Reading a nanobody interface one variant at a time

The starting design is a nanobody of 124 residues, modelled against a KTSC domain-containing protein from the Rhizobium/Agrobacterium group.

Target sequence: MTIRVELRSKLVEAASYEDAAQLMRVYLTNGQMRDYVEVPRTVFEQLVGARSAGHYFMEHIRGRFRHPD

Starting binder sequence: QVQLVESGGGSVQAGGSLRLSCAASGSISSLPSMAWFRQAPGKGREGVAVIGSNKLYDDAVKGRFTISQDNAKNTLYLQMNSLKPEDTAMYYCAATTRGGFLLELLFGKEADYWGQGTQVTVSS

The binder's CDR2 loop lies along the target's first residues: L56 rests on target I3, D58 on target M1, and D59 pairs backbones with target T2. In CDR3, L103 sits against target R41, F44 and E45 in a helix, while L106 and F107 cover target M1 and I3.

All structures and effects here come from prediction and may not reflect real binding. Numbering runs sequentially along each chain, without an antibody scheme. Substitutions are always in the binder, and each variant is built on and compared with the baseline, the best design so far.

1. Q: This variant changes Y to D at position 57, G to L at 100, L to Y at 103 and L to W at 106. The first two barely reach the target; the leucines contact its helix and first residues, respectively. Would this strengthen the predicted grip? A: No, it weakens it. No reliable pose emerges, so contacts cannot explain the loss, though the large rings may crowd the interface.

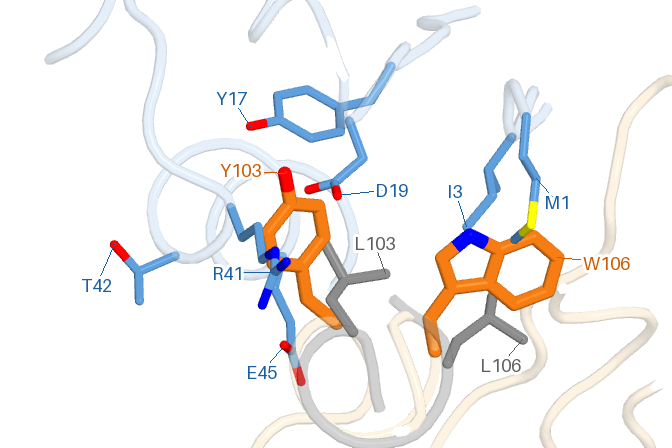
L to Y at 103 and L to W at 106, overlaid on the baseline pose near target I3, R41 and E45, with old side chains gray, new ones orange and target residues blue. These views use one predicted model apiece and draw its polar contacts as dashes; a bond that most other predictions lack is treated as absent in the text.

2. Q: Take F to E at position 101, L to I at 103 and G to W at 108. L103 lies on the target helix, which the other two only graze. Keep or toss? A: Toss; predicted binding worsens. The model cannot place this variant confidently, leaving the cause unknown.

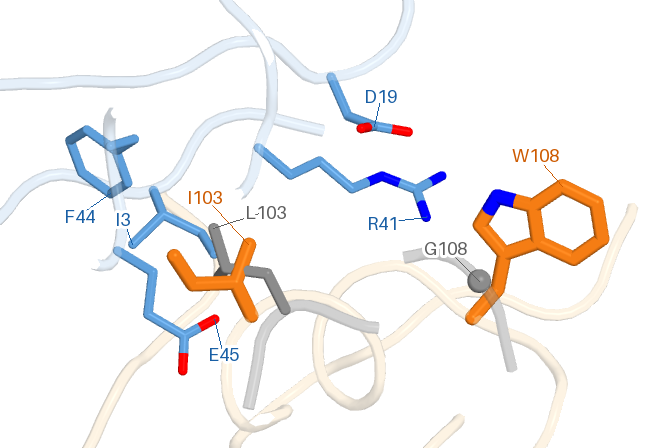
L to I at 103 and G to W at 108, overlaid on the baseline pose near target R41, F44 and E45.

3. Q: F to T at position 101, L to D at 103 and E to R at 104 replace that same leucine and two lightly touching neighbors. Would the variant bind weaker or stronger? A: Weaker, by prediction, again without a trustworthy pose. Aspartate beside target E45 and arginine beside target R41 could both meet repulsion.

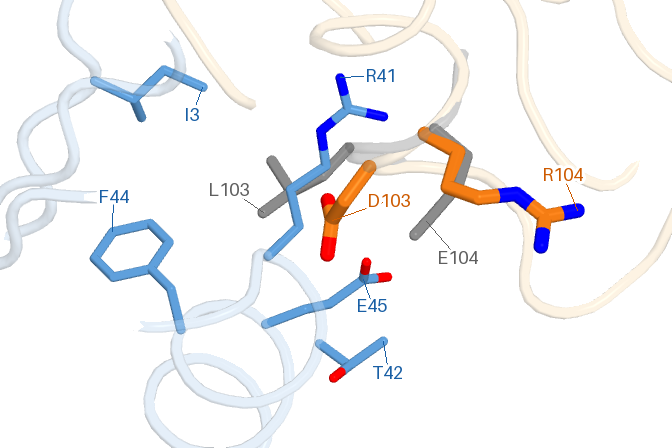
L to D at 103 and E to R at 104, overlaid on the baseline pose near target R41 and E45.

4. Q: Is L to V at position 103, alone, deleterious? The leucine contacts target R41, F44 and E45. A: No; it is predicted to be highly advantageous and becomes the baseline. Valine keeps those contacts, including the backbone hydrogen bond to target E45. Binder N54 and L56 now reach target V5, and N54 bonds to the target V48 backbone, though binder K62 loses its bond to target R4. The shorter side chain probably lets CDR2 settle closer.

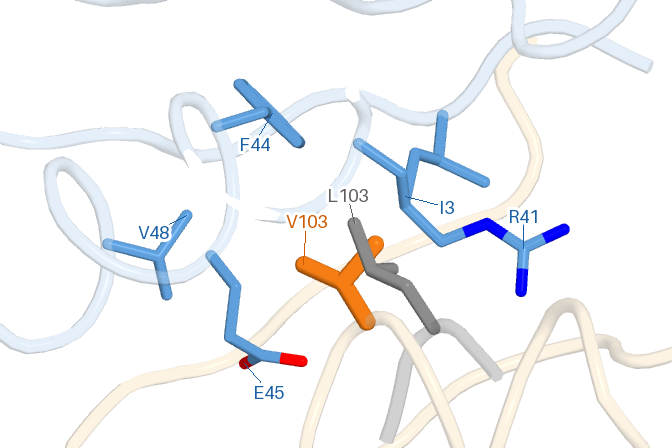
L to V at 103 beside target R41, F44, E45 and V48.

5. Q: The substitutions are S to T at position 53, K to R at 55, Y to F at 57 and D to G at 58. S53 has no steady contact, K55 skims the target strand, Y57 pairs backbones with target R4, and D58 rests on target M1. True or false: predicted binding weakens. A: True. The backbone pairing survives, but glycine gives up target M1 and may loosen the loop.

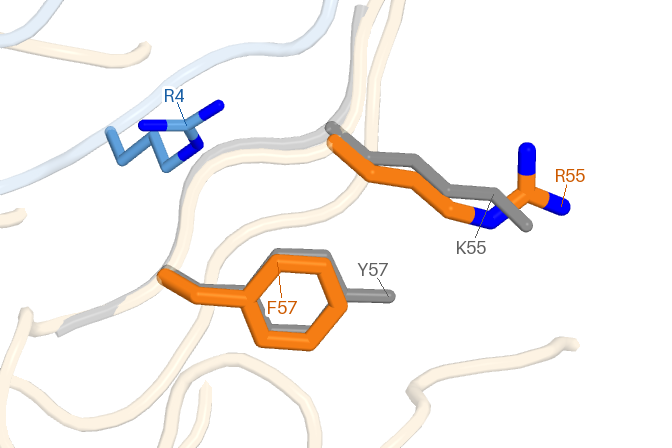
Y to F at 57 and K to R at 55 near target R4.

6. Q: N54 touches target V5 and bonds to the target V48 backbone, while D59 pairs with target T2. Should N to R at position 54 with D to E at 59 bind worse than the baseline? A: No, it is expected to bind better, and both carry forward. R54 adds packing on target L7 and V48, and E59 forms a salt bridge with target R4. Longer reach may help at either position.

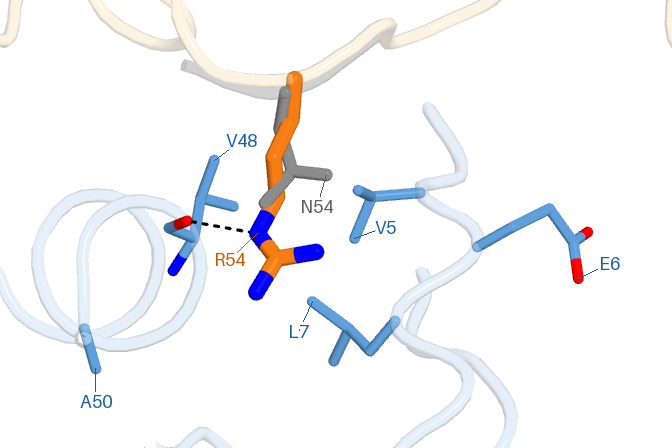
N to R at 54 among target V5, L7 and V48.

7. Q: Would R to Y at position 54, L to V at 106 and F to L at 107 strengthen the grip? R54 spans target V5, L7 and V48; L106 touches target I3; F107 covers target M1, I3, Y17, D19 and R41. A: No, the predicted grip is far weaker. Y54 loses target L7 and the bond to target V48, L107 loses target M1, and binder residues 102 and 103 lose their backbone bonds to target E45. Both loops appear less well seated.

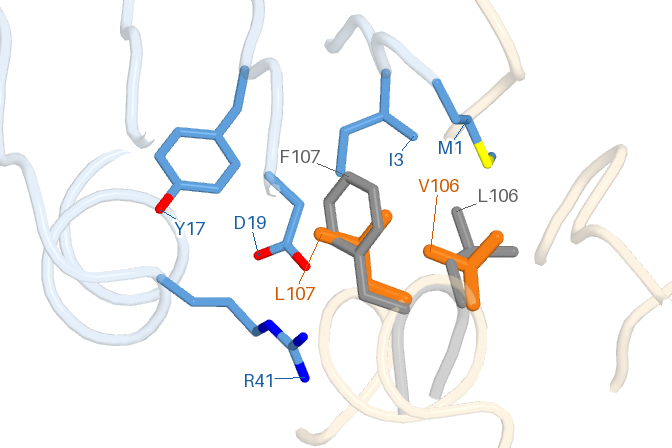
F to L at 107 and L to V at 106 near target M1, I3 and R41.

8. Q: Consider Y to V at position 57, L to N at 102, V to I at 103 and G to Q at 108. Y57 pairs with target R4, L102 and V103 bond to target E45, and G108 grazes target R41. Keep or toss? A: Toss; computed binding worsens sharply. V57 preserves the pairing, but binder residues 102 to 104 all lose their backbone bonds to target E45, suggesting that CDR3 has slipped.

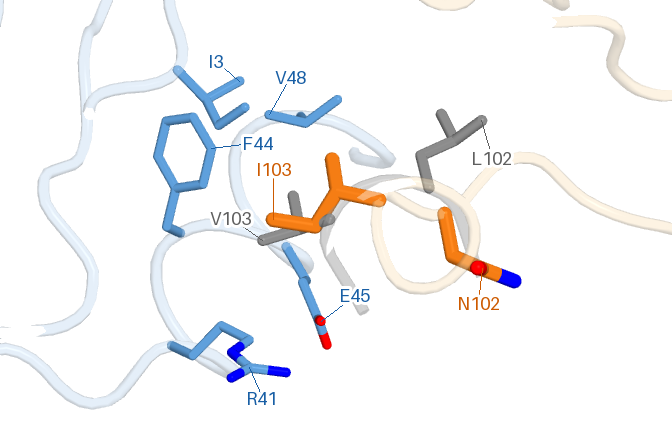
V to I at 103 and L to N at 102 near target F44, E45 and V48.

9. Q: Y to V at position 57, D to N at 58 and F to L at 107 alter contacts with target R4, M1 and the patch around I3, respectively. Weaker or stronger? A: Stronger, the model predicts, and all three join the baseline. V57 adds packing on target R4, N58 stays on target M1, and L107 gives up only target Y17. Binder L102 gains target V48. Both V57 and L107 appeared in losing variants, so accompanying substitutions evidently matter.

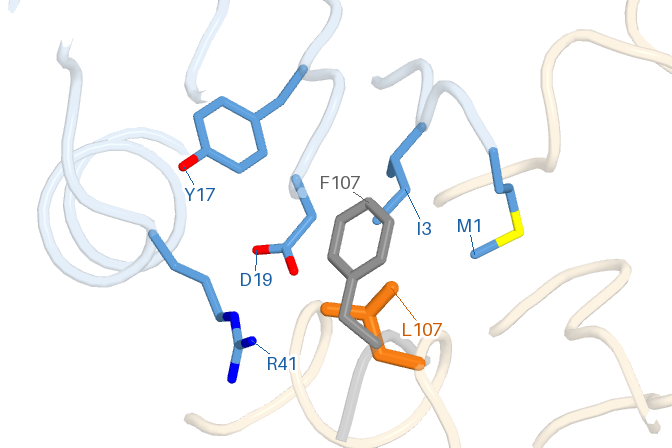
F to L at 107 beside target M1, I3, Y17, D19 and R41.

10. Q: Is it deleterious to combine K to F at position 55, N to Y at 58, L to M at 106 and L to F at 107? K55 skims the strand, and the others cover target M1 and I3. A: Yes, severely so in the prediction. F107 loses target M1, binder V57 stops packing on target R4, and binder L102 loses its bond to target E45. Added bulk may disturb the fit.

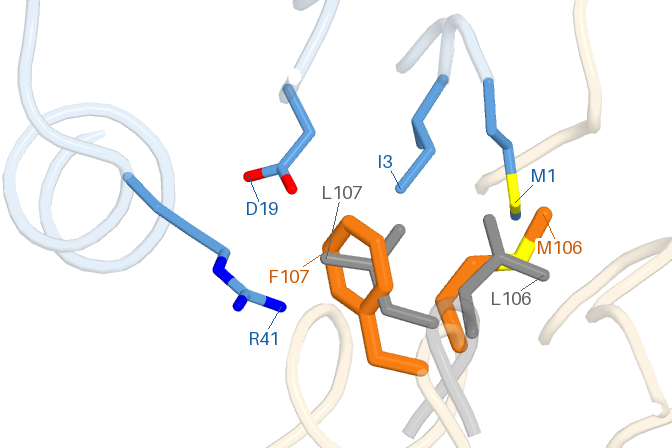
L to F at 107 and L to M at 106 near target M1, I3 and R41.

11. Q: This variant has S to A at position 33, S to R at 53, L to I at 106 and E to R at 110. Only L106 makes steady contact, with target I3. True or false: it binds more weakly. A: False; it is predicted to bind more strongly, and all four carry forward. I106 holds target I3, and R53 gains a hydrogen bond to the target G49 backbone. That bond plausibly contributes, though it is not tested alone.

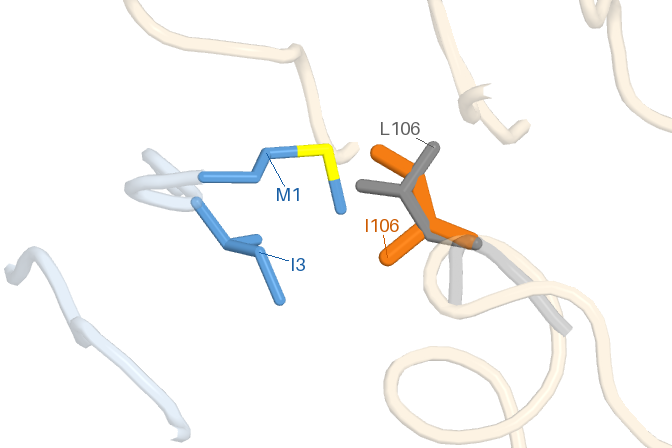
L to I at 106 beside target M1 and I3.

12. Q: V57 pairs with and leans on target R4, while L102 bonds to target E45 and touches target V48. Should V to Q at position 57 with L to K at 102 bind worse? A: Yes, much worse by prediction. The backbone bonds remain, but both side chains lose their packing. These sites seem to prefer compact, nonpolar contact.

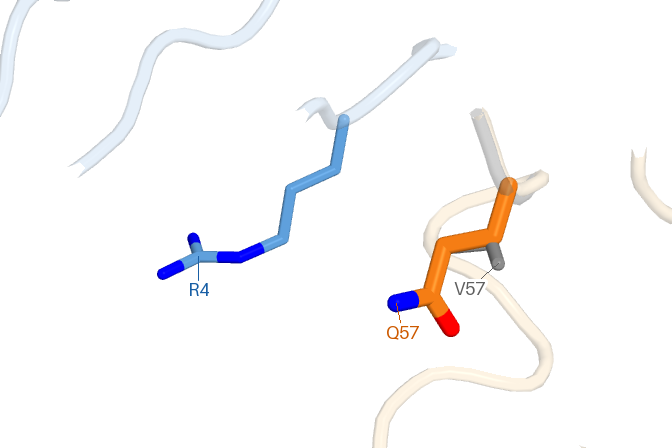
V to Q at 57 beside target R4.

13. Q: Would G to Q at position 100 with V to I at 103 tighten the grip? G100 brushes target E45, and V103 nestles against the target helix. A: No, the modelled grip weakens. I103 adds target V48, but binder L102 loses that contact and binder V57 stops packing on target R4. Even one extra carbon may shift the neighbors, although Q100 could share the blame.

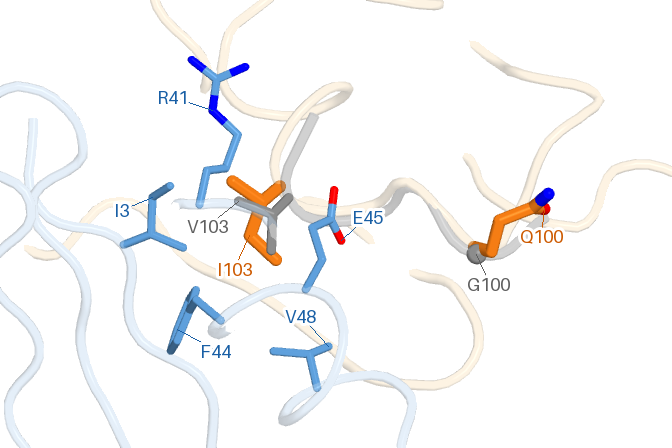
V to I at 103 and G to Q at 100 near target F44, E45 and V48.

14. Q: Take V to Y at position 57, G to I at 100, F to G at 101 and E to L at 104. V57 leans on target R4, the middle two graze target E45, and E104 forms a salt bridge with target R41. Keep or toss? A: Toss; expected binding falls. The salt bridge, the packing on target R4 and binder R53's bond to target G49 all disappear, and any of these could matter.

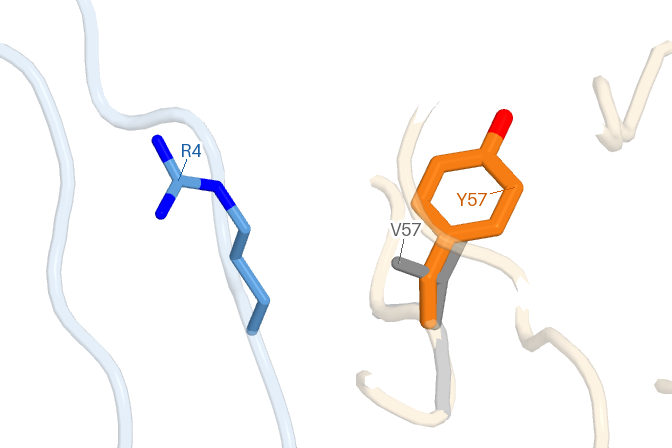
V to Y at 57 beside target R4.

15. Q: With only V to I at position 57, the residue against target R4, would binding be weaker or stronger? A: Probably neither; the predictions are roughly equal, and the baseline keeps valine. Isoleucine preserves both pairing and packing, likely because it shares valine's strand-friendly branching.

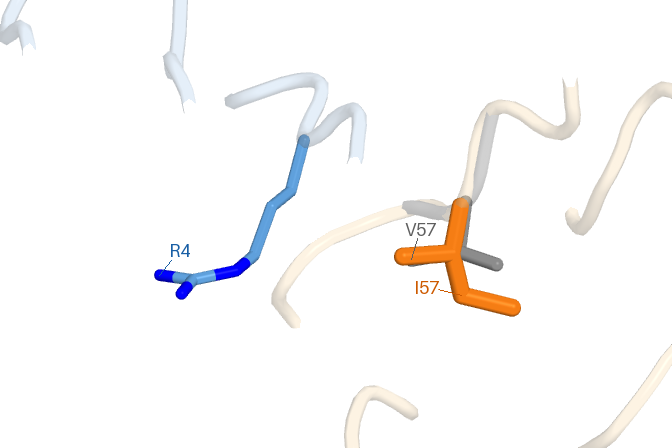
V to I at 57 beside target R4.

16. Q: Is the set R to V at position 54, G to Y at 100, L to K at 102 and V to N at 103 deleterious? R54 bonds to the target L7 and V48 backbones, G100 grazes target E45, and the last two hold the helix. A: Yes, the predicted loss is large. No dependable pose shows why, but contacts in both loops are altered at once.

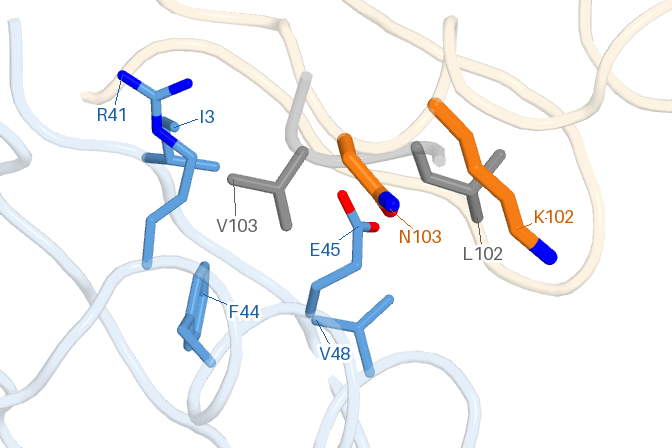
V to N at 103 and L to K at 102, overlaid on the baseline pose near target F44, E45 and V48.

17. Q: Now come R to A at position 54, L to V at 102, V to G at 103 and L to F at 107. The first three hold the target around V48 and E45, and L107 covers target M1, I3, D19 and R41. True or false: predicted binding weakens. A: True. The shortened residues scarcely touch the target, and binder E104 loses its salt bridge. F107 spreads onto target F44 and E45, apparently without compensating.

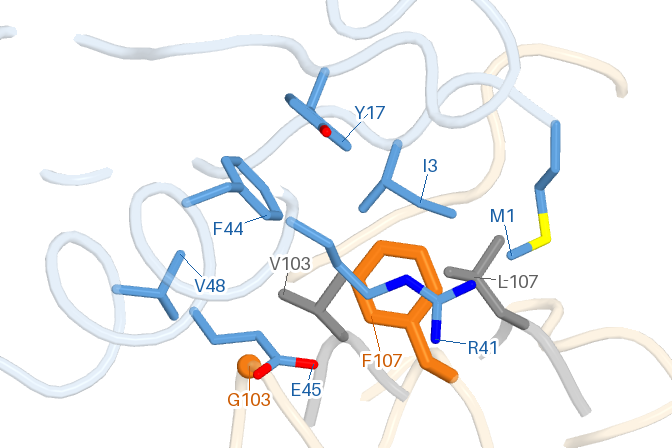
L to F at 107 and V to G at 103 near target R41, F44 and E45.

18. Q: R to Q at position 54, L to S at 56, V to A at 57 and N to V at 58 replace the residues lining target M1 to L7. Should this variant bind worse? A: Yes, far worse in the model. Q54 has no steady contact, the others only skim the strand, and the backbone pairing with target R4 is gone. CDR2 seems to peel away.

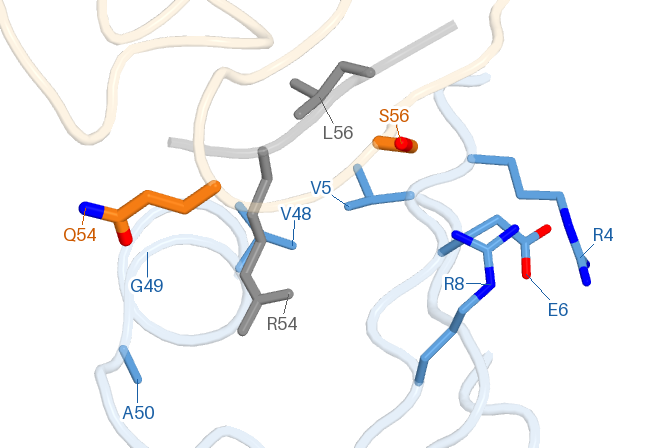
R to Q at 54 and L to S at 56 near target R4, V5 and V48.

19. Q: Would L to F at position 56, V to I at 57 and V to L at 103 strengthen the grip? L56 rests on target I3 and V5, V57 on target R4, and V103 on the helix. A: No, predicted binding drops steeply. L103 reaches target I3 and Y17, but F56 loses target V5, I57 loses steady contact, and binder E59 unpairs from target T2. Since I57 alone is neutral, bulk at 56 or 103 probably pushes CDR2 away.

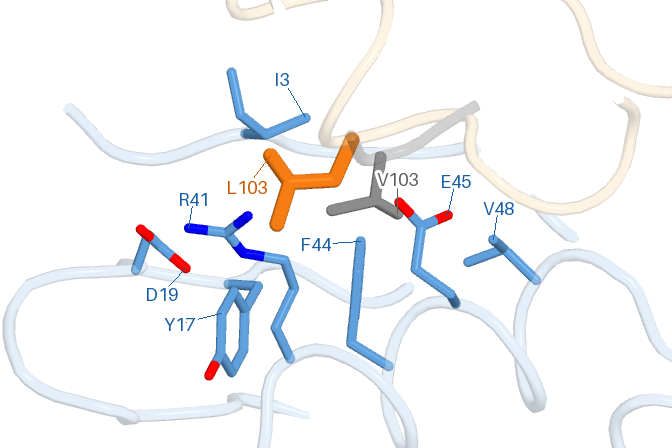
V to L at 103 among target I3, Y17, R41, F44 and E45.

The best design is variant 11, which accumulates the substitutions of variants 4, 6, 9 and 11. It has a confidently modelled interface and is predicted to bind far better than the start.

Final binder sequence: QVQLVESGGGSVQAGGSLRLSCAASGSISSLPAMAWFRQAPGKGREGVAVIGRRKLVNEAVKGRFTISQDNAKNTLYLQMNSLKPEDTAMYYCAATTRGGFLVELILGKRADYWGQGTQVTVSS

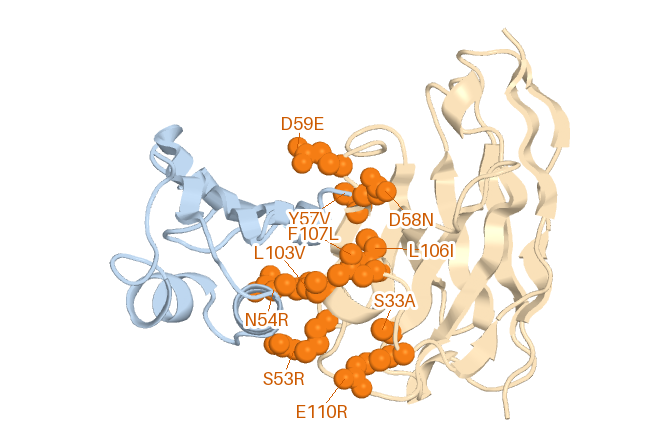
The final complex, with the target pale blue, the binder pale orange and side chains that differ from the start as orange spheres.

The predictions favor a binder that holds the target's first strand and neighboring helix together. Along the strand, they favor backbone pairing from binder positions 57 and 59 to target R4 and T2, valine or isoleucine at 57, and leucine at 56 over target I3 and V5. Arginines at 53 and 54 supply the reach to bond with target backbone at G49, V48 and L7.

At the helix, the clearest preference is a small, branched, nonpolar valine at binder position 103. Around it, the predictions favor leucine at 102 against target V48, glutamate at 104 opposite target R41, backbone bonds from all three to target E45, and aliphatic side chains at 106 and 107 over target I3. They disfavor larger or polar residues at 103, glycine there, and replacing the arginine at 54, though most of that evidence comes from combined substitutions. Above all, avoid gaining contacts for one side chain at the cost of unseating either loop.